# Fitting a minibinder to a NUDIX hydrolase

The binder covers a patch of an Actinomycetes NUDIX hydrolase made up of an exposed strand edge, neighboring strands and loops, and a short helical stretch.

Target sequence: MPVHNSHCSYCGTAYVPESAWPRVCANCGETTWLNPLPVALVMMPIIGEDGRTGLLTVRRGIEPQLGEIGLPGGFIEEGESWQQGAVRELWEETGLRADVAEVELADVLSAPSHVILLFGRVKPRPVEDLAELTAERVRTLSNGETLELVVVDHAQPLAFPLHTEMSDRFFAALG

Starting 66-residue minibinder: MKKPLEIGLVYNPKKDKIIIYVSQRLSKNVSLQFDQKTKPATPEKVKEMLKEAKEIIKELKKEGKV

Co-folded model of the target and the binder:
Amino acid sequence: MPVHNSHCSYCGTAYVPESAWPRVCANCGETTWLNPLPVALVMMPIIGEDGRTGLLTVRRGIEPQLGEIGLPGGFIEEGESWQQGAVRELWEETGLRADVAEVELADVLSAPSHVILLFGRVKPRPVEDLAELTAERVRTLSNGETLELVVVDHAQPLAFPLHTEMSDRFFAALG
Amino acid sequence: MKKPLEIGLVYNPKKDKIIIYVSQRLSKNVSLQFDQKTKPATPEKVKEMLKEAKEIIKELKKEGKV
Repeated sequence: MPVHNSHCSYCGTAYVPESAWPRVCANCGETTWLNPLPVALVMMPIIGEDGRTGLLTVRRGIEPQLGEIGLPGGFIEEGESWQQGAVRELWEETGLRADVAEVELADVLSAPSHVILLFGRVKPRPVEDLAELTAERVRTLSNGETLELVVVDHAQPLAFPLHTEMSDRFFAALG
Repeated sequence: MKKPLEIGLVYNPKKDKIIIYVSQRLSKNVSLQFDQKTKPATPEKVKEMLKEAKEIIKELKKEGKV
């Protein structure tokens, strides 16, 4: 089984197993840190024809939690703001666009798995906006990572506990 | 509103689990999910999942959502 970060990323020299972070390479002298990774997530309200407010989710086509529904999102890339990452991931996973300038922070939560989650709220969209998306386009854009778009109209379990927590807050704030 | 309900199944082969969900089609690519259950993928649990889907539908009818 491969061991993550077992070797210096600069020169390839093995570290002493289980040594503390940060690690200084015995061969090249470079220091490497192990930091949490940032994830941007999107909370997009969807307004039904009856005026009820739901929340956009995606059915996951990959692990972890294959087949479960979760908020759109993914890792923030080097060179972009977290809002840009949120909007980019929204597009890549759903084909929907949002304005970077209109992304509002809902909360920042830390996951036990070394991830920091930044939840960005975007402007509500009418459900009609979703009708123009095709199954082929969503699966193509997401390279199969999104199986379908799913709207939820009440609090229910999502793929991850922290997504569920933010969804619970979203629906509680509606009334 | 008398739109058809959909019962969906997703098998997760890595976890050997089945997700069963009840939804309604909003558009070609988008569904409204009312509820789901996840169980180990044994024959007995598969039978239970169908029963659970029927109970979800029963509750939705009582609430006037379908």

The binder's third strand pairs with the target's backbone at Leu149 and Val151. Each step mutates the template, the best design so far, beginning with the starting sequence. All structures and binding outcomes here are predicted, not measured.

## V30W, S31W and Q36W

Is this variant a gain, a loss or neutral for binding? A large predicted loss.

In the template, Val30 rests against target Leu130 and Leu149, while Ser31 and Gln36 hydrogen-bond to target Glu148 and Glu68, respectively. The variant has no reliable pose. Three bulky rings may crowd the pairing strand, but no single mutation can be blamed.

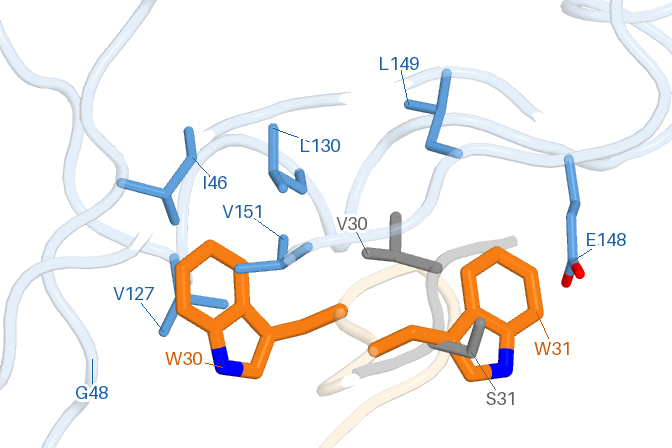
V30W and S31W overlaid on the template's pose near target Leu130, Glu148 and Leu149, with old side chains gray, new ones orange and target residues blue. These views use one predicted model apiece and draw its polar contacts as dashes; a bond that most other predictions lack is treated as absent in the text.

## K15R and R25N

Would this variant bind more weakly than the template, or more strongly? More weakly, the prediction suggests.

Binder Lys15 only grazes target Gln65, whereas binder Arg25 forms a salt bridge with target Glu148. Neutral asparagine cannot keep that charge pair, a possible explanation, though the variant's placement is uncertain.

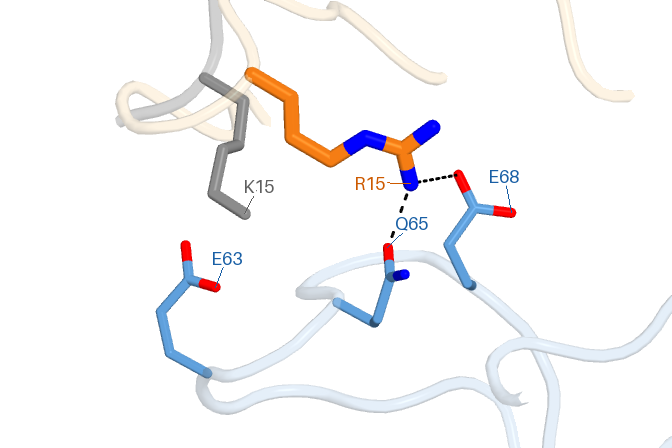
K15R near target Glu63, Gln65 and Glu68.

## Q33N

Is Q33N likely to gain or lose affinity? It is expected to lose affinity.

Binder Gln33 hydrogen-bonds to target Arg59 and Gln156. Asparagine offers the same amide on a shorter chain and may not reach both, although no dependable pose confirms this.

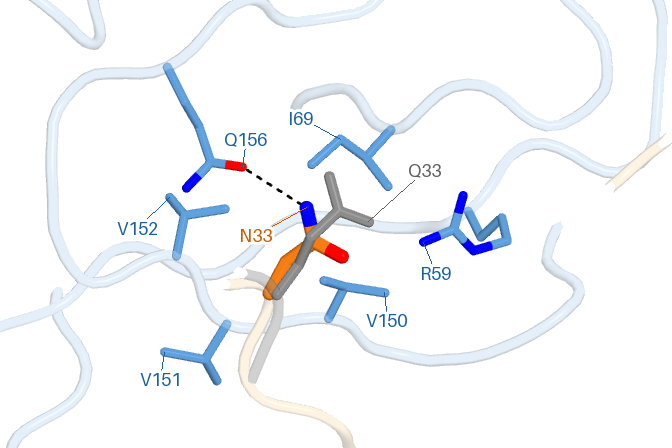
Q33N near target Arg59, Val150 and Gln156.

## L32V

What is your verdict on L32V: a help, a hindrance or neither? A predicted hindrance.

Binder Leu32 lies against target Val151, Val152 and Asp153. The new contacts are unresolved, but valine, though well suited to strands, may be too short to cover this patch.

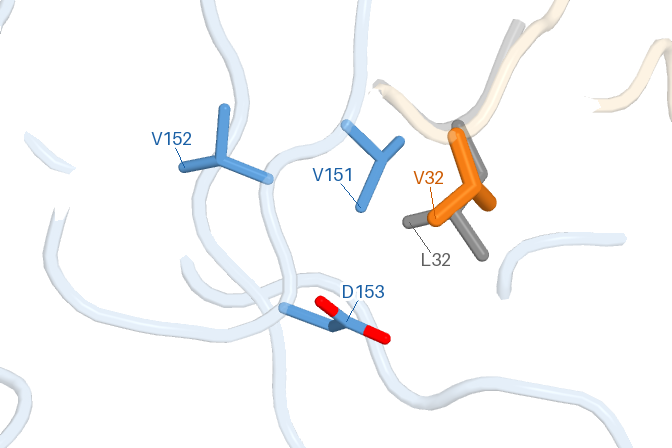
L32V beside target Val151, Val152 and Asp153.

## I20L, S27P and L32N

Are these mutations likely to hurt the interaction? Yes, they are predicted to hurt it badly.

In the template, Ile20 has no lasting target contact, Ser27 touches target Ala131, and Leu32 covers the target's Val151 patch. The variant cannot be placed reliably. Proline may distort the binder's second strand, and asparagine may be too polar to replace leucine.

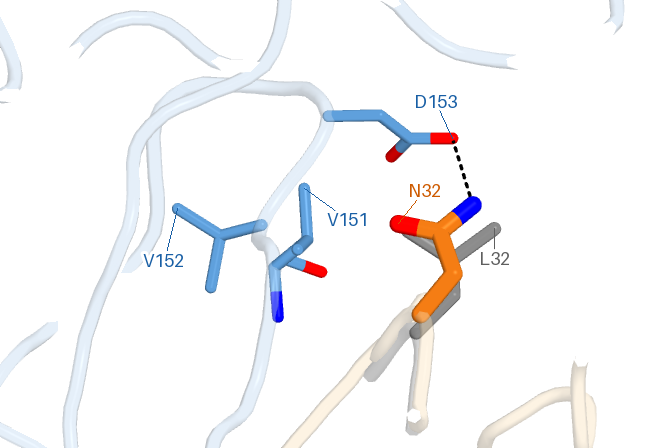
L32N beside target Val151, Val152 and Asp153.

## Y21E, S27E and N29F

Would you label this variant a gain, a loss or neutral? A large computed loss.

Binder Tyr21 leans on target Arg59, and binder Ser27 on target Ala131. Binder Asn29 hydrogen-bonds to the target backbone from Leu133 to Ala135, which a phenylalanine side chain cannot do. That may contribute, but no trustworthy pose emerges.

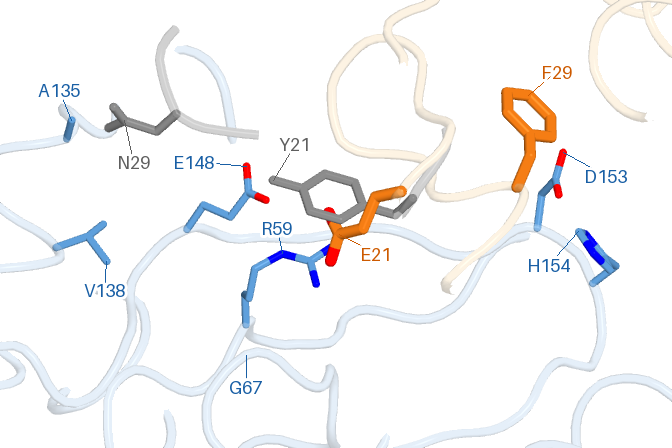
N29F and Y21E overlaid on the template's pose near target Arg59, Ala135 and Val138.

## I19T, S27A and K65H

Would this variant bind more weakly or more strongly? More strongly, by prediction, and it becomes the template.

Binder Thr19 keeps isoleucine's contact with target Gly67 but not Glu68, and binder Ala27 still meets target Ala131. Binder Lys65 sits near the like charge of target Arg52, while His65 makes no stable contact.

Elsewhere, binder Asn12, Lys15 and Gln33 gain packing, while the Arg25 salt bridge and some Asn29 contacts disappear. These mixed changes single out no cause.

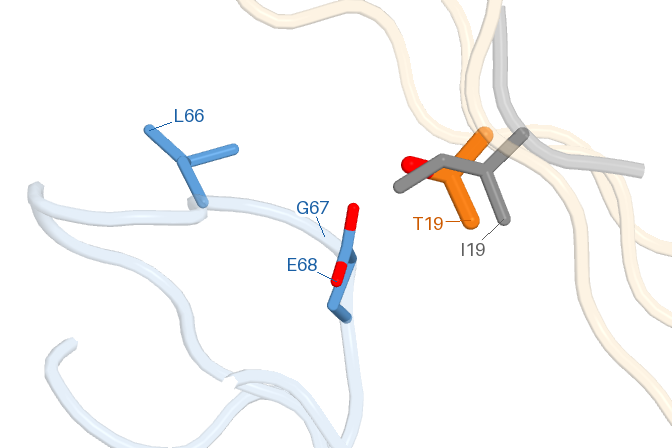
I19T near target Leu66, Gly67 and Glu68.

## D35W

Should D35W gain or lose affinity? It is expected to gain affinity, and is carried forward.

Binder Asp35 and Trp35 both merely brush target Gln156, so local contacts do not explain the result. The effect may be indirect: binder Arg25 regains its salt bridge with target Glu148, and binder Asn29 its backbone bond with target Leu149, although binder Leu26 loses packing.

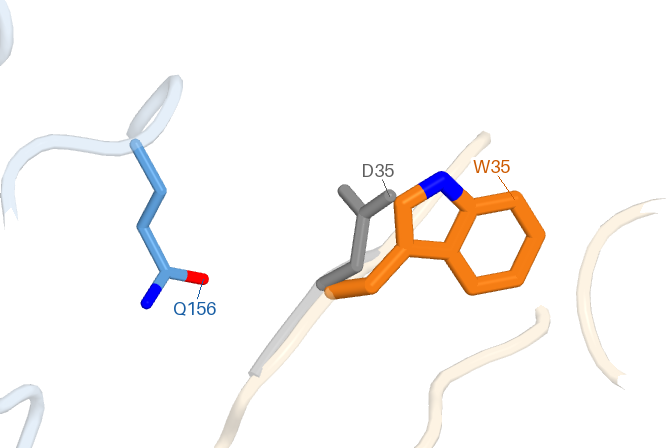
D35W beside target Gln156.

## T19V and H65K

Is this pair a help, a hindrance or neither? A predicted help, and both mutations join the template.

Binder Val19 touches target Gly67 just as threonine does. Binder His65 skims target Arg52, and the restored lysine has no steady partner. The contacts leave the gain unexplained, though a nonpolar, strand-favoring valine may suit the site.

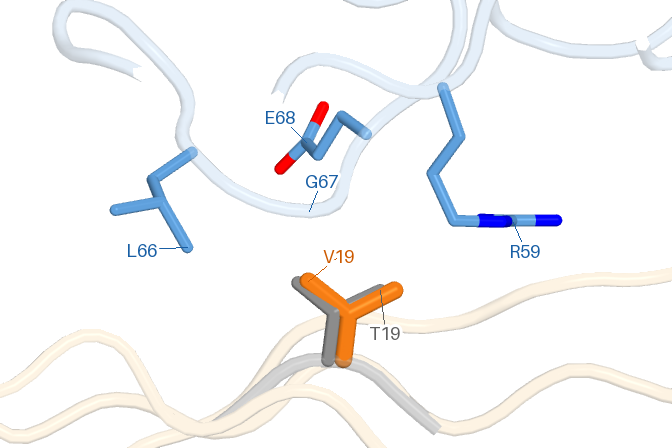
T19V near target Leu66, Gly67 and Glu68.

## Q33V

Is Q33V likely to hurt the interaction? Yes, severely, according to the prediction.

Binder Val33 keeps the backbone bonds and the packing against target Val150, but loses glutamine's side-chain hydrogen bonds to target Arg59 and Gln156. New bonds from binder Gln36 to target Arg59 and Glu68 apparently cannot compensate. Together with Q33N, this suggests that both polarity and reach matter.

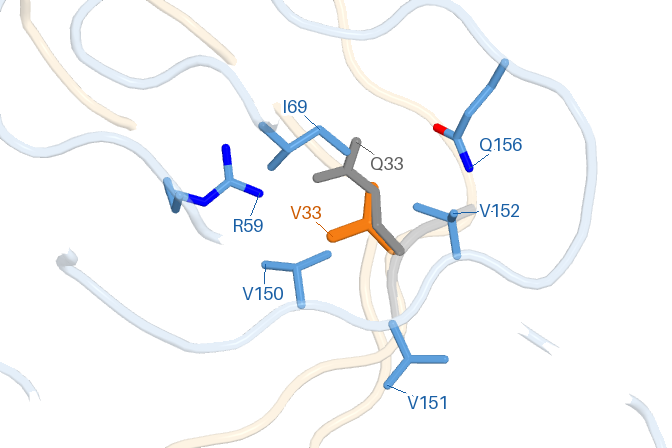
Q33V near target Arg59, Val150 and Gln156.

## N29I and V30F

Does this pair count as a gain, a loss or neutral? A large modelled loss.

Binder Asn29 hydrogen-bonds to the backbone of target Leu133, and binder Val30 nestles against target Leu130 and Leu149. Isoleucine's side chain cannot make that bond, and phenylalanine may be too big. Without a credible pose, either could be responsible.

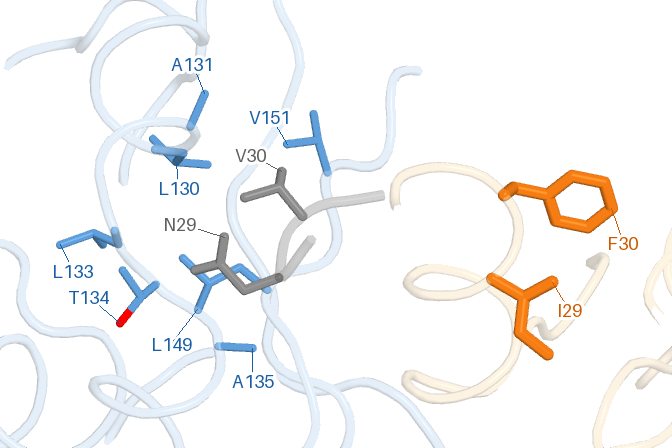
N29I and V30F overlaid on the template's pose near target Leu130, Leu133 and Leu149.

## L32S

Would L32S bind more weakly than the template, or more strongly? Far more weakly, as predicted.

Small, polar serine probably cannot reproduce binder Leu32's packing against target Val151, Val152 and Asp153. The variant settles into no clear binding position.

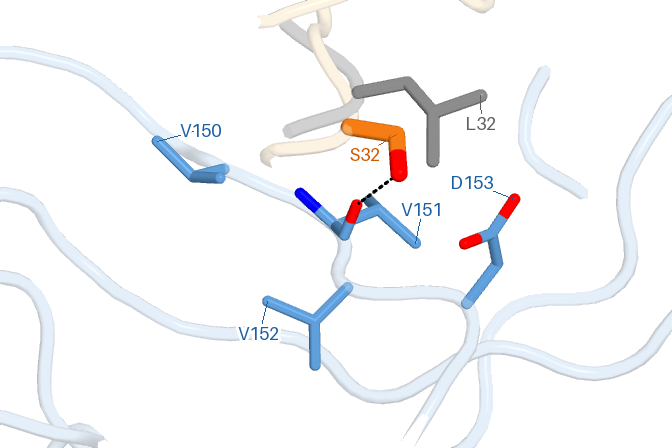
L32S beside target Val151, Val152 and Asp153.

## K3R, L32F and F34I

Is this variant likely to gain or lose affinity? It is expected to lose a great deal.

Binder Arg3 lacks lysine's salt bridge to target Glu49. Binder Phe32 touches target Val151 and Asp153 but misses Val152, while binder Ile34 retains the backbone bond to target His154. The binder's Arg25 salt bridge and Asn29 strand pairing also vanish. The larger ring at position 32 may shift the fit, but its effect is not isolated.

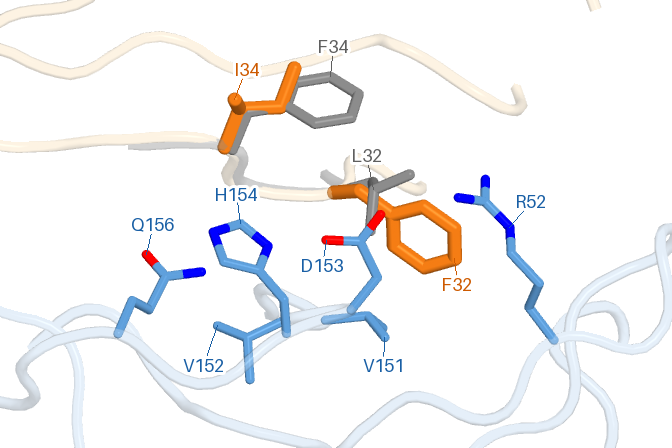
L32F and F34I near target Val151, Val152, Asp153 and His154.

## V30A, L32I and Q33S

What is your verdict here: a help, a hindrance or neither? A computed hindrance.

Binder Ala30 keeps target Leu130 but loses Leu149, and binder Ile32 retains only target Asp153. Binder Ser33 still bonds to target Gln156 but no longer reaches Arg59 or Val150. These losses plausibly outweigh new contacts from binder Leu26 and Gln36.

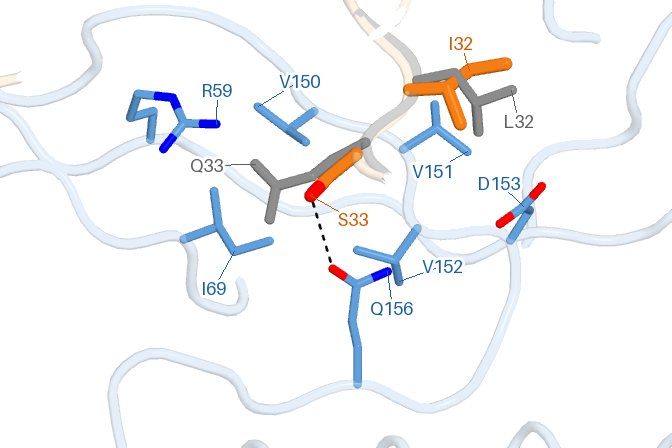
Q33S and L32I near target Arg59, Val151, Asp153 and Gln156.

## Y21F and L32K

Are these mutations likely to hurt the interaction? Yes, the predicted harm is large.

Phenylalanine preserves the ring that binder Tyr21 lays against target Arg59, without its hydroxyl. Lysine puts a charge where binder Leu32 meets target Val151 and Val152. No firm pose is available, but the earlier losses at position 32 make L32K the likelier cause.

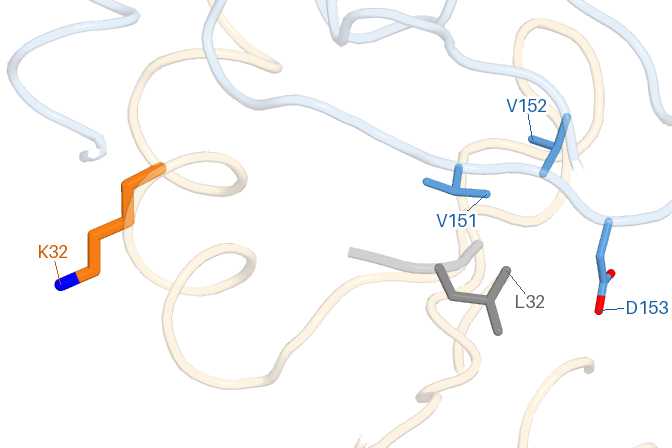
L32K overlaid on the template's pose beside target Val151, Val152 and Asp153.

## The resulting design and what the target wants

The best design is the template formed by T19V and H65K. It differs from the start by I19V, S27A and D35W, and is predicted to bind far better, with a confidently modelled interface.

Final sequence: MKKPLEIGLVYNPKKDKIVIYVSQRLAKNVSLQFWQKTKPATPEKVKEMLKEAKEIIKELKKEGKV

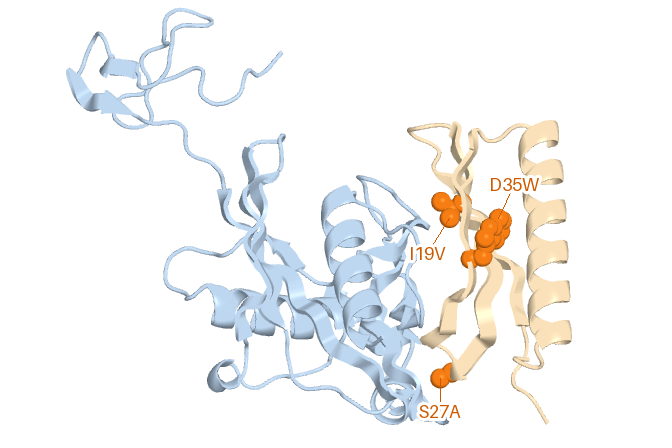
The final complex, with the target pale blue, the binder pale orange and side chains that differ from the start as orange spheres.

The predictions favor a binder strand paired with target Leu149 and Val151. Its clearest preferences are leucine at position 32, whose nonpolar shape appears to fit target Val151 through Asp153, and glutamine at 33, which reaches target Arg59 and Gln156.

Combined mutations give less direct support for keeping the binder's compact, nonpolar Val30, its hydrogen-bonding Asn29 and Ser31, and its positive Arg25 opposite target Glu148. Binder Trp35 is favored on its own, while Val19 and Ala27 are supported only alongside other mutations.

The predictions disfavor shortening binder Gln33 or removing its polarity, and replacing binder Leu32 with smaller or polar side chains. With less certainty, they also disfavor charge or an aromatic ring at binder position 32, and bulky nonpolar groups at 29 through 31.